# Fitting a minibinder to a DUF1364 domain-containing protein

The binder covers two neighboring features of its target, a DUF1364 domain-containing protein. One is a loop with exposed backbone, leading into a helix. The other is a short strand that carries a tryptophan and an isoleucine and runs into a glycine-rich turn.

Target sequence: MSAPKMTKARKLAKGQPCMIRIPGICNGNPETTVLAHYRLAGYSGTGMKPPDEMGAWACSACHDVVDGRVRPKYSWISGGDGSLLSSDRFSSGAIKLMHAEGVMRTQQAIREMGR

Starting minibinder, 88 residues: SRVFELVKRAKELGEPIPVPVHPNKKRPGFYFMVLQSGPMMVTLKNITKDQYQRLIALIQAFMAGKGLSEEEFRRKLDEILEEVEANQ

Modelled complex:
């Protein structure tokens, strides 16, 4: 059994745009991008990482949020009166959806590069 | 500019504009600022604190509709964006 290694997909992630793009969180720095694996209930073995095809290119800020390491506060300019607001904005379900959408965007981008 | 179109869209739709700012660890005193409105996303690399504070204030004034015309907003926005480009 080979030791765990950086796969081609994991190496490819550095320098790529973030595909999760959590509003108010994404840092836009492609140098921090890693492959953030999406865990689909019932498909990955207990304690096993999901396959790379279930991975999304994620900047470090988005990665911390989707992995549940941080619960962020969001800052935005209000659409109504332009005031600057801060609060929790997205449910855990919304974050999970953004992660899954990131997987779809990432895997399509990888397929386009392989052509 | 892409920032102009993004802010104009947000204003017309009454939508919020996230304004996250992250330190650039490779260049102390410089930041990444990310703006989003629906499908639109713009990253401003190497913006300084003074520049992003001025940009936020300018966008707030435009969103609030306080005497700032669209043309005046575009002109002042372009001035800040040119300053940011000079940081590259």
């Amino acid at each position: 059994m080979s030791a765990p290694k950086m796969t081609k997909a994991r190496k490819l992630a550095k320098g790529q745009p973030c595909m999760i793009r959590i509003p108010g969180i994404c840092n836009g720095n492609p140098e921090t991008t890693v492959l953030a694996h999406y865990r689909l209930a019932g498909y990955s073995g207990t304690g096993m990482k999901p396959p790379d095809e279930m991975g999304a290119w994620a900047c470090s800020a988005c990665h911390d949020v989707v992995d549940g390491r941080v619960r962020p506060k969001y800052s935005w300019i209000s659409g109504g009166d332009g005031s600057l607001l801060s609060s929790d904005r997205f449910s855990s379900g919304a974050i999970k959806l953004m992660h899954a959408e990131g997987v779809m965007r990432t895997q399509q981008a990888i397929r386009e590069m392989g052509r | 500019s892409r920032v102009f179109e993004l802010v104009k869209r947000a204003k017309e739709l009454g939508e919020p504009i996230p304004v996250p700012v992250h330190p650039n660890k490779k260049r102390p005193g410089f930041y990444f600022m990310v703006l989003q409105s629906g499908p639109m996303m713009v990253t401003l690399k190497n913006i300084t604190k003074d520049q992003y504070q001025r940009l936020i204030a300018l966008i707030q004034a435009f969103m609030a509709g306080k005497g700032l015309s669209e043309e005046e907003f575009r002109r002042k926005l372009d001035e800040i964006l040119e300053e940011v480009e000079a940081n590259q």

At the outset, the binder's first strand pairs with the target's Ser75 and Ile77, its sheet lies across the target loop from Arg21 to Asn29, and its second helix covers target Ile77 and the turn. All structures and binding outcomes here are computed, not measured. Each mutant is made from, and compared with, the parent sequence, meaning the best design so far.

## 1. F32S

The F32S mutant's predicted affinity sinks below the parent's. Phe32, on the binder's second strand, rests against target Asn29. Serine trades that contact for a hydrogen bond to the backbone of target Asn27, and binder His22 gains contact with target Cys26. These gains apparently cannot make up for the aromatic ring, so Phe32 stays.

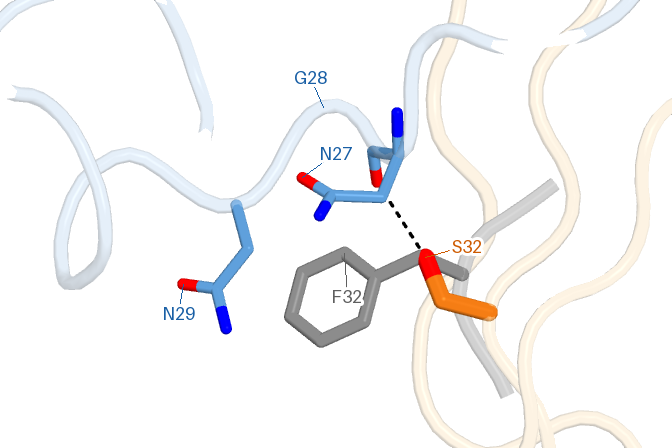
F32S, with the old side chain in gray, the new one in orange, and target Asn27, Gly28 and Asn29 in blue. Each close-up shows one of several predicted models, with close polar atoms joined by dashes; the discussion ignores those that don't recur across predictions.

## 2. I59W

With I59W, predicted binding heads sharply downward. Ile59, in the binder's second helix, makes a hydrophobic contact with target Ile77. The mutant cannot be placed reliably on the target, so its contacts are unknown, but tryptophan may simply be too bulky here. Ile59 is retained.

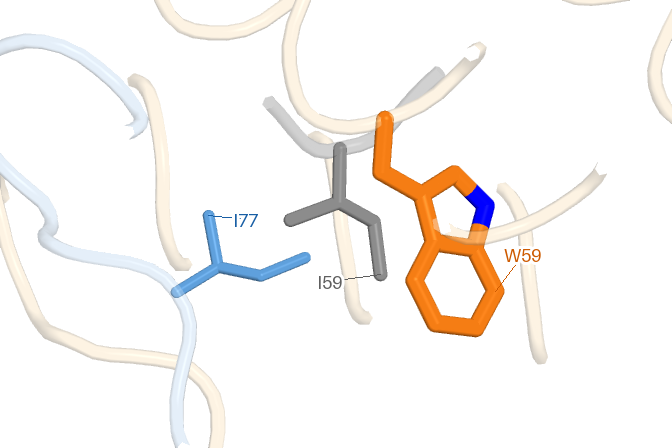
The I59W replacement beside target Ile77.

## 3. P20V

For P20V, we'd expect weaker binding than the parent's. Pro20, on the binder's first strand, lies against target Gly24, while the valine mutant has no dependable bound structure. A branched side chain may fit poorly so close to the target's backbone. The parent sequence is unchanged.

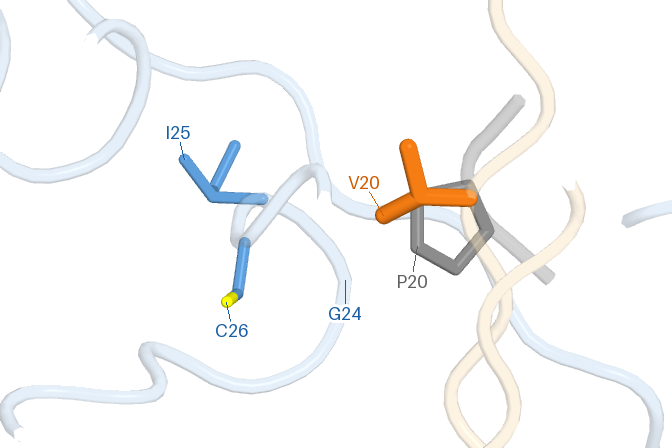
P20V with target Gly24, Ile25 and Cys26.

## 4. E15D

As for E15D, the binder is predicted to hold the target more tightly. Glu15 sits in a binder loop and only grazes target Gly79; the shorter aspartate grazes Ile77 too. Elsewhere, binder His22 settles against target Cys26, and binder Val19 loses contact with target Trp76. These small shifts do not clearly explain the gain. E15D joins the parent sequence.

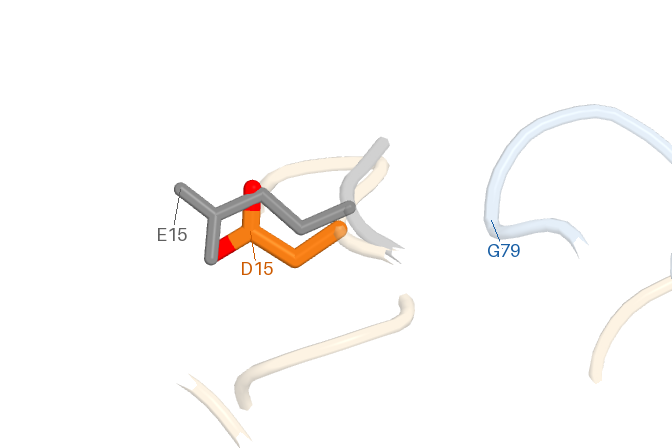
E15D near target Gly79.

## 5. H22N

Given H22N, the binder will likely bind far worse. His22, on the first strand, hydrogen-bonds to the backbone of target Ile25 and Cys26 and leans on Cys26 and Asn27. Asparagine keeps only the Asn27 contact, although binder Pro20 now meets target Ile25. The shorter amide probably cannot reach the backbone as the histidine ring does. His22 stays.

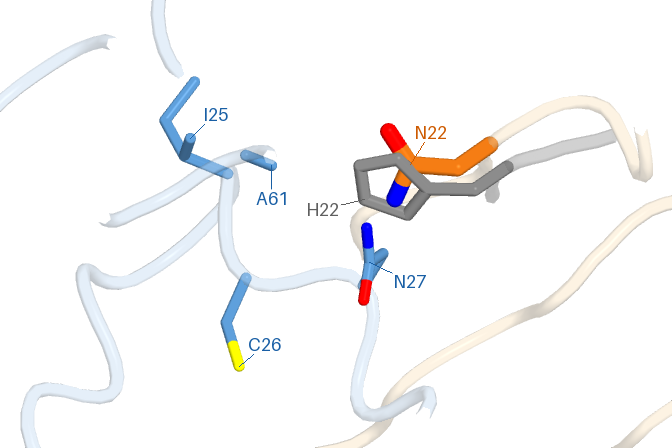
H22N among target Ile25, Cys26, Asn27 and Ala61.

## 6. T43H

With T43H, modelled binding deteriorates greatly. Thr43, on the binder's third strand, sits against target Gly28, and no trustworthy placement emerges for the mutant. Glycine lets a partner come very close, which may leave no room for a ring. The replacement is dropped.

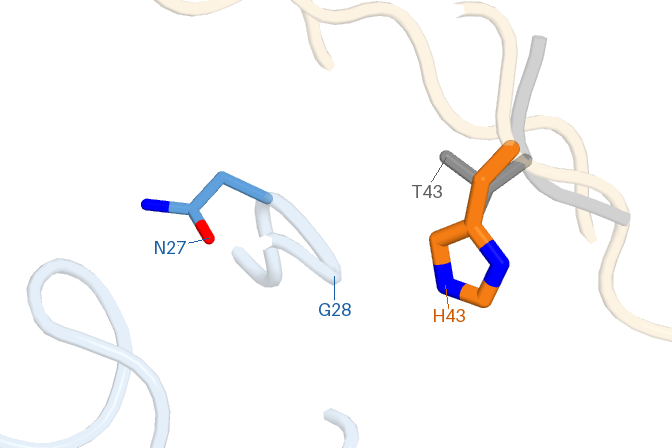
T43H opposite target Asn27 and Gly28.

## 7. V34M

The V34M mutant's predicted affinity falls far below the parent's. Val34, on the binder's second strand, contacts target Asn27. How the methionine mutant would sit is uncertain. Valine is compact and favors strands, so a long, flexible substitute could disturb either the fit or the sheet. Val34 remains.

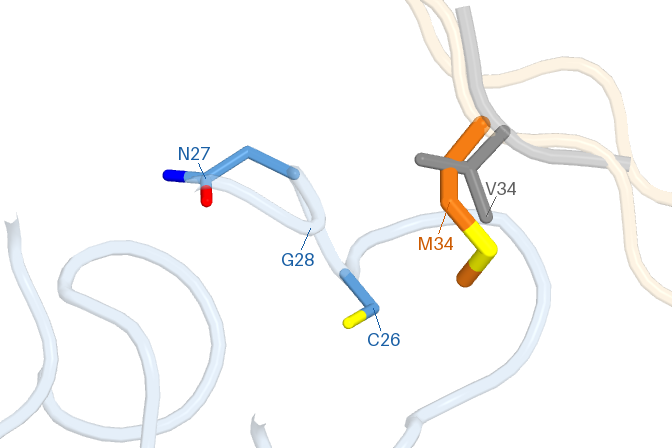
V34M with target Cys26, Asn27 and Gly28.

## 8. P20A

For P20A, the predicted direction of binding is steeply upward. Where proline contacts target Gly24, alanine contacts both Gly24 and Ile25. Binder Gln36 gains a hydrogen bond to the backbone of target Gly24, while binder His22 gives up its hydrogen bond and packing with target Cys26.

Since valine fares worse here, merely removing proline is not enough. Alanine's small size plausibly lets the target loop nestle against the sheet. P20A is carried forward alongside E15D.

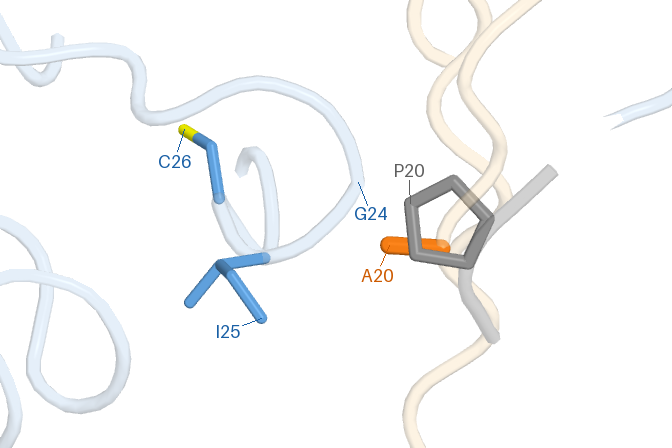
P20A beside target Gly24, Ile25 and Cys26.

## 9. V19P

For V19P, we'd expect much weaker binding than the parent's. Val19, on the binder's first strand, forms a backbone hydrogen bond with target Ser75 and touches Ile77. Proline loses both and meets target Trp76 instead, as does binder Pro18. Binder Gln36 gains packing against target Arg21 but loses its bond to Gly24. Proline has no backbone NH to donate, so it probably disrupts the strand pairing. Val19 is kept.

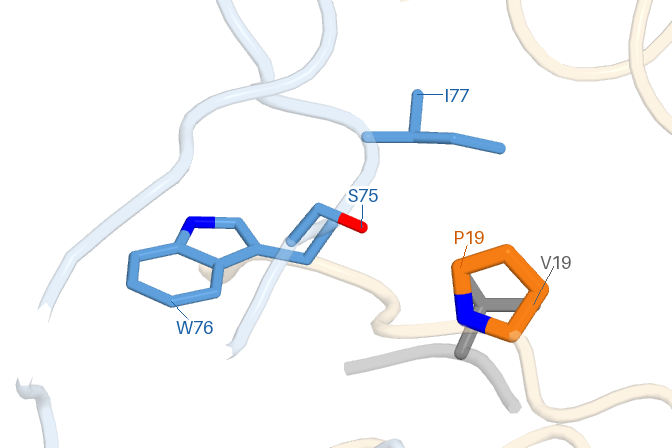
V19P along target Ser75, Trp76 and Ile77.

## 10. I56L

As for I56L, the prediction is a tighter grip on the target. Ile56, in the binder's second helix, only brushes target Ile77, whereas leucine packs against it. The two side chains are the same size, but leucine branches farther from the backbone, which seems to bring its hydrophobic surface within reach. I56L enters the parent sequence.

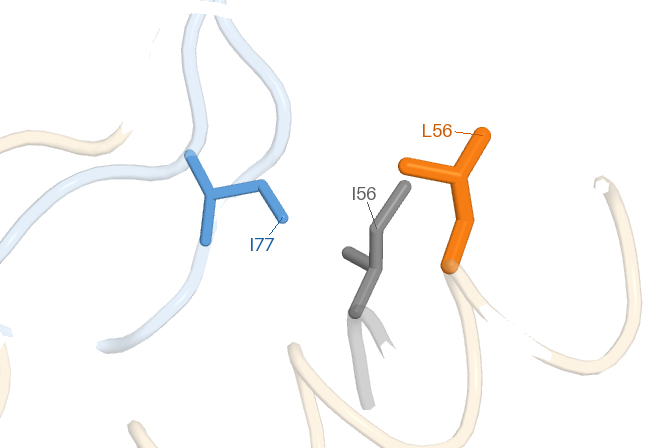
I56L next to target Ile77.

## 11. K26N

Given K26N, the binder is expected to bind much as before. Lys26, in a binder loop, forms a salt bridge with target Glu31, which the neutral asparagine hardly reaches. Binder Met63 also gains contact with target Ile77. The salt bridge may be worth little, as is common where water competes for charged groups. The parent keeps Lys26.

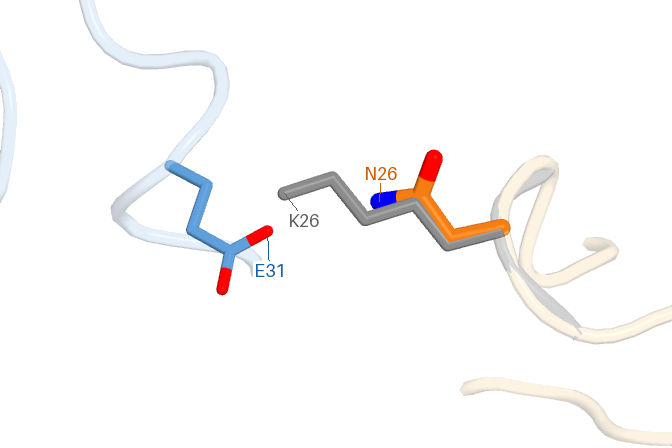
K26N facing target Glu31.

## 12. K45Y

With K45Y, computed binding deteriorates relative to the parent. Lys45, on the binder's third strand, makes only glancing contact with target Glu31. Tyrosine hydrogen-bonds to the backbone of target Gly28 and lies against Pro30, and binder His22 regains its bond to target Cys26. The added contacts leave the decline unexplained, and Lys45 stays.

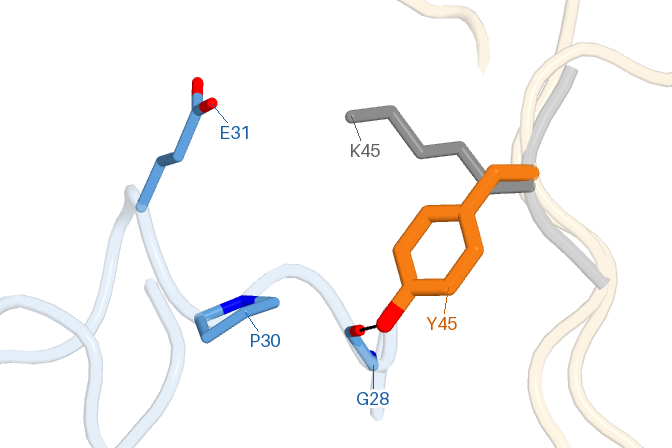
K45Y with target Gly28, Pro30 and Glu31.

## 13. D15E

The D15E mutant's predicted affinity stays about level with the parent's. This restores the binder's original glutamate, and either acid just skims target Gly79. Aspartate's earlier advantage does not show now that Ala20 and Leu56 are present, so it may depend on the surrounding sequence. Asp15 remains.

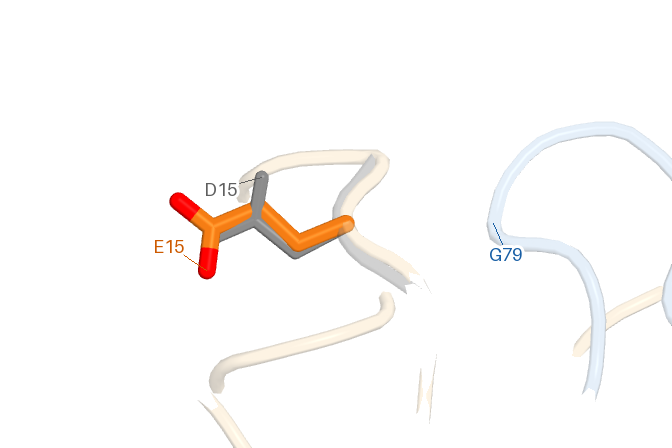
D15E near target Gly79.

## 14. I17S

With I17S, predicted binding moves sharply downward. Ile17, on the binder's first strand, shares a backbone hydrogen bond with target Ile77, and serine preserves it, so the contacts do not account for the loss. Isoleucine's hydrophobic, strand-favoring side chain may help hold this part of the binder in shape. Serine is not adopted.

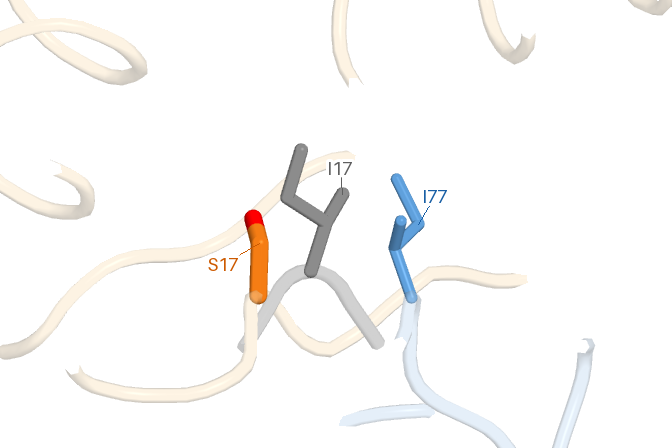
I17S alongside target Ile77.

## 15. I17R

For I17R, we'd expect binding far weaker than the parent's. The mutant's position on the target is unresolved, so the backbone bond to target Ile77 may or may not survive. Small serine and large arginine both do badly, suggesting that the position needs a nonpolar side chain. Ile17 stays.

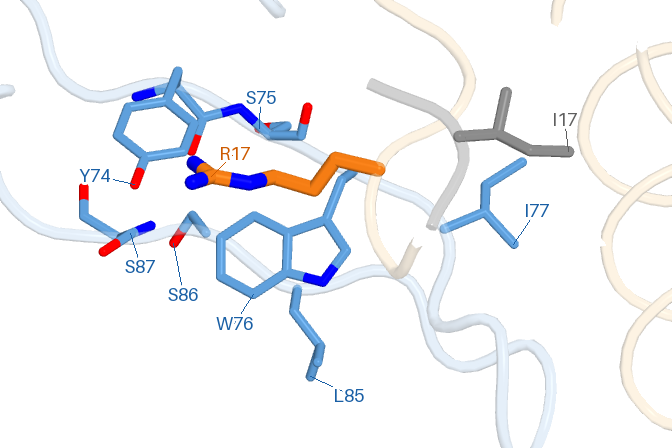
The I17R mutant laid onto the earlier design's pose, with target Tyr74 to Ile77 and Leu85 to Ser87.

## 16. V34L

As for V34L, the binder is predicted to hold on far more loosely. Valine's contact with target Asn27 gives way to a leucine contact with Cys26. Like methionine, leucine is longer than valine and lacks its branch next to the backbone, so shape seems to matter beyond hydrophobicity. Val34 is retained.

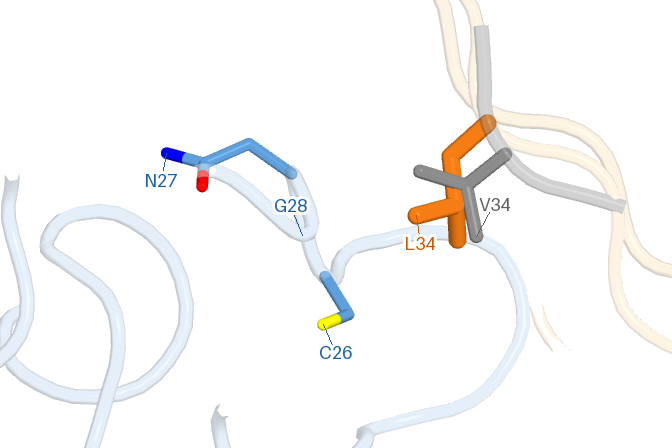
V34L opposite target Cys26, Asn27 and Gly28.

## 17. V19P with Leu56 present

Given V19P, the parent that now carries Leu56 is expected to bind far worse. Proline again exchanges the target Ser75 bond and Ile77 contact for a contact with Trp76. Binder Gln36 loses its bond to target Gly24, and binder Leu56 no longer packs against target Ile77. Binder His22 bonds to target Cys26 and binder Met63 meets target Gly79, but these apparently cannot offset the weakened strand pairing. Val19 stays.

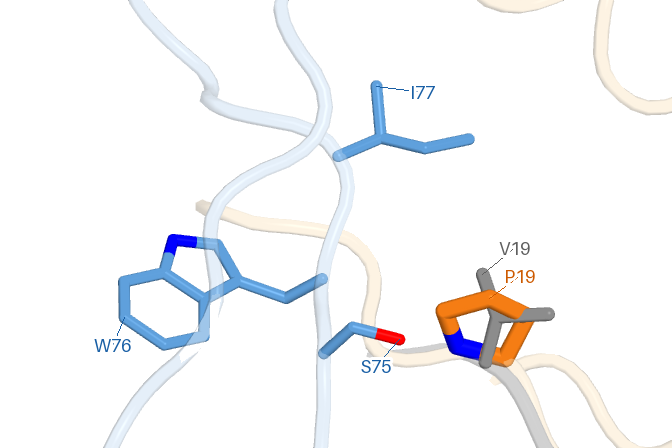
V19P with target Ser75, Trp76 and Ile77.

## 18. M63I

With M63I, predicted binding holds roughly steady. Met63, in the binder's second helix, lightly brushes target Ile77 through Gly80, along with Gly82. Isoleucine sits more firmly against Gly79, Asp81 and Gly82. Binder Asp15 gains a backbone hydrogen bond with target Gly79, while binder Gln60 loses its packing against target Ile77. The changes may cancel out, and Met63 is kept.

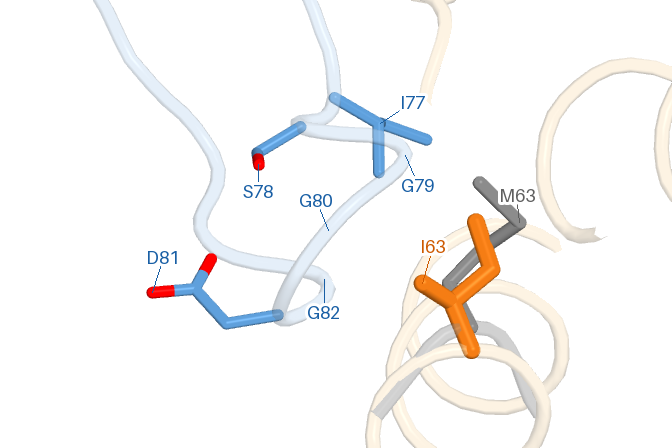
M63I beside target residues Ile77 through Gly82.

## What this target wants from a binder

The best design overall carries E15D, P20A and I56L. It is predicted to bind far better than the starting design, and its interface is modelled with confidence.

Final sequence: SRVFELVKRAKELGDPIPVAVHPNKKRPGFYFMVLQSGPMMVTLKNITKDQYQRLLALIQAFMAGKGLSEEEFRRKLDEILEEVEANQ

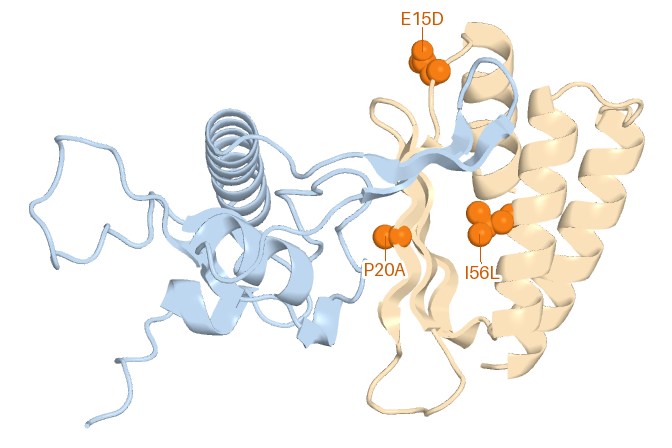
The final complex, with the target in pale blue, the binder in pale orange, and side chains that differ from the start as orange spheres.

Along the target's strand, the predictions favor backbone pairing with Ile77 and Ser75 through the binder's hydrophobic, strand-forming Ile17 and Val19. They also favor covering target Ile77 with medium-sized aliphatic side chains, the binder's Leu56 and Ile59.

Against the target loop, they favor compact binder residues: alanine at 20, valine at 34 and threonine at 43. Around these, binder His22 and Gln36 hydrogen-bond to the loop's backbone, and binder Phe32 lays its ring against target Asn29. Binder positions 26 and 63 tolerate the replacements tried, and position 15 accepts either acid in the final design.

The predictions argue against proline at binder position 19, polar or charged residues at 17, valine at 20, and larger side chains at 34, 43 and 59. They also disfavor shrinking His22 to asparagine or Phe32 to serine, and placing tyrosine at 45, where added contacts come with weaker predicted binding.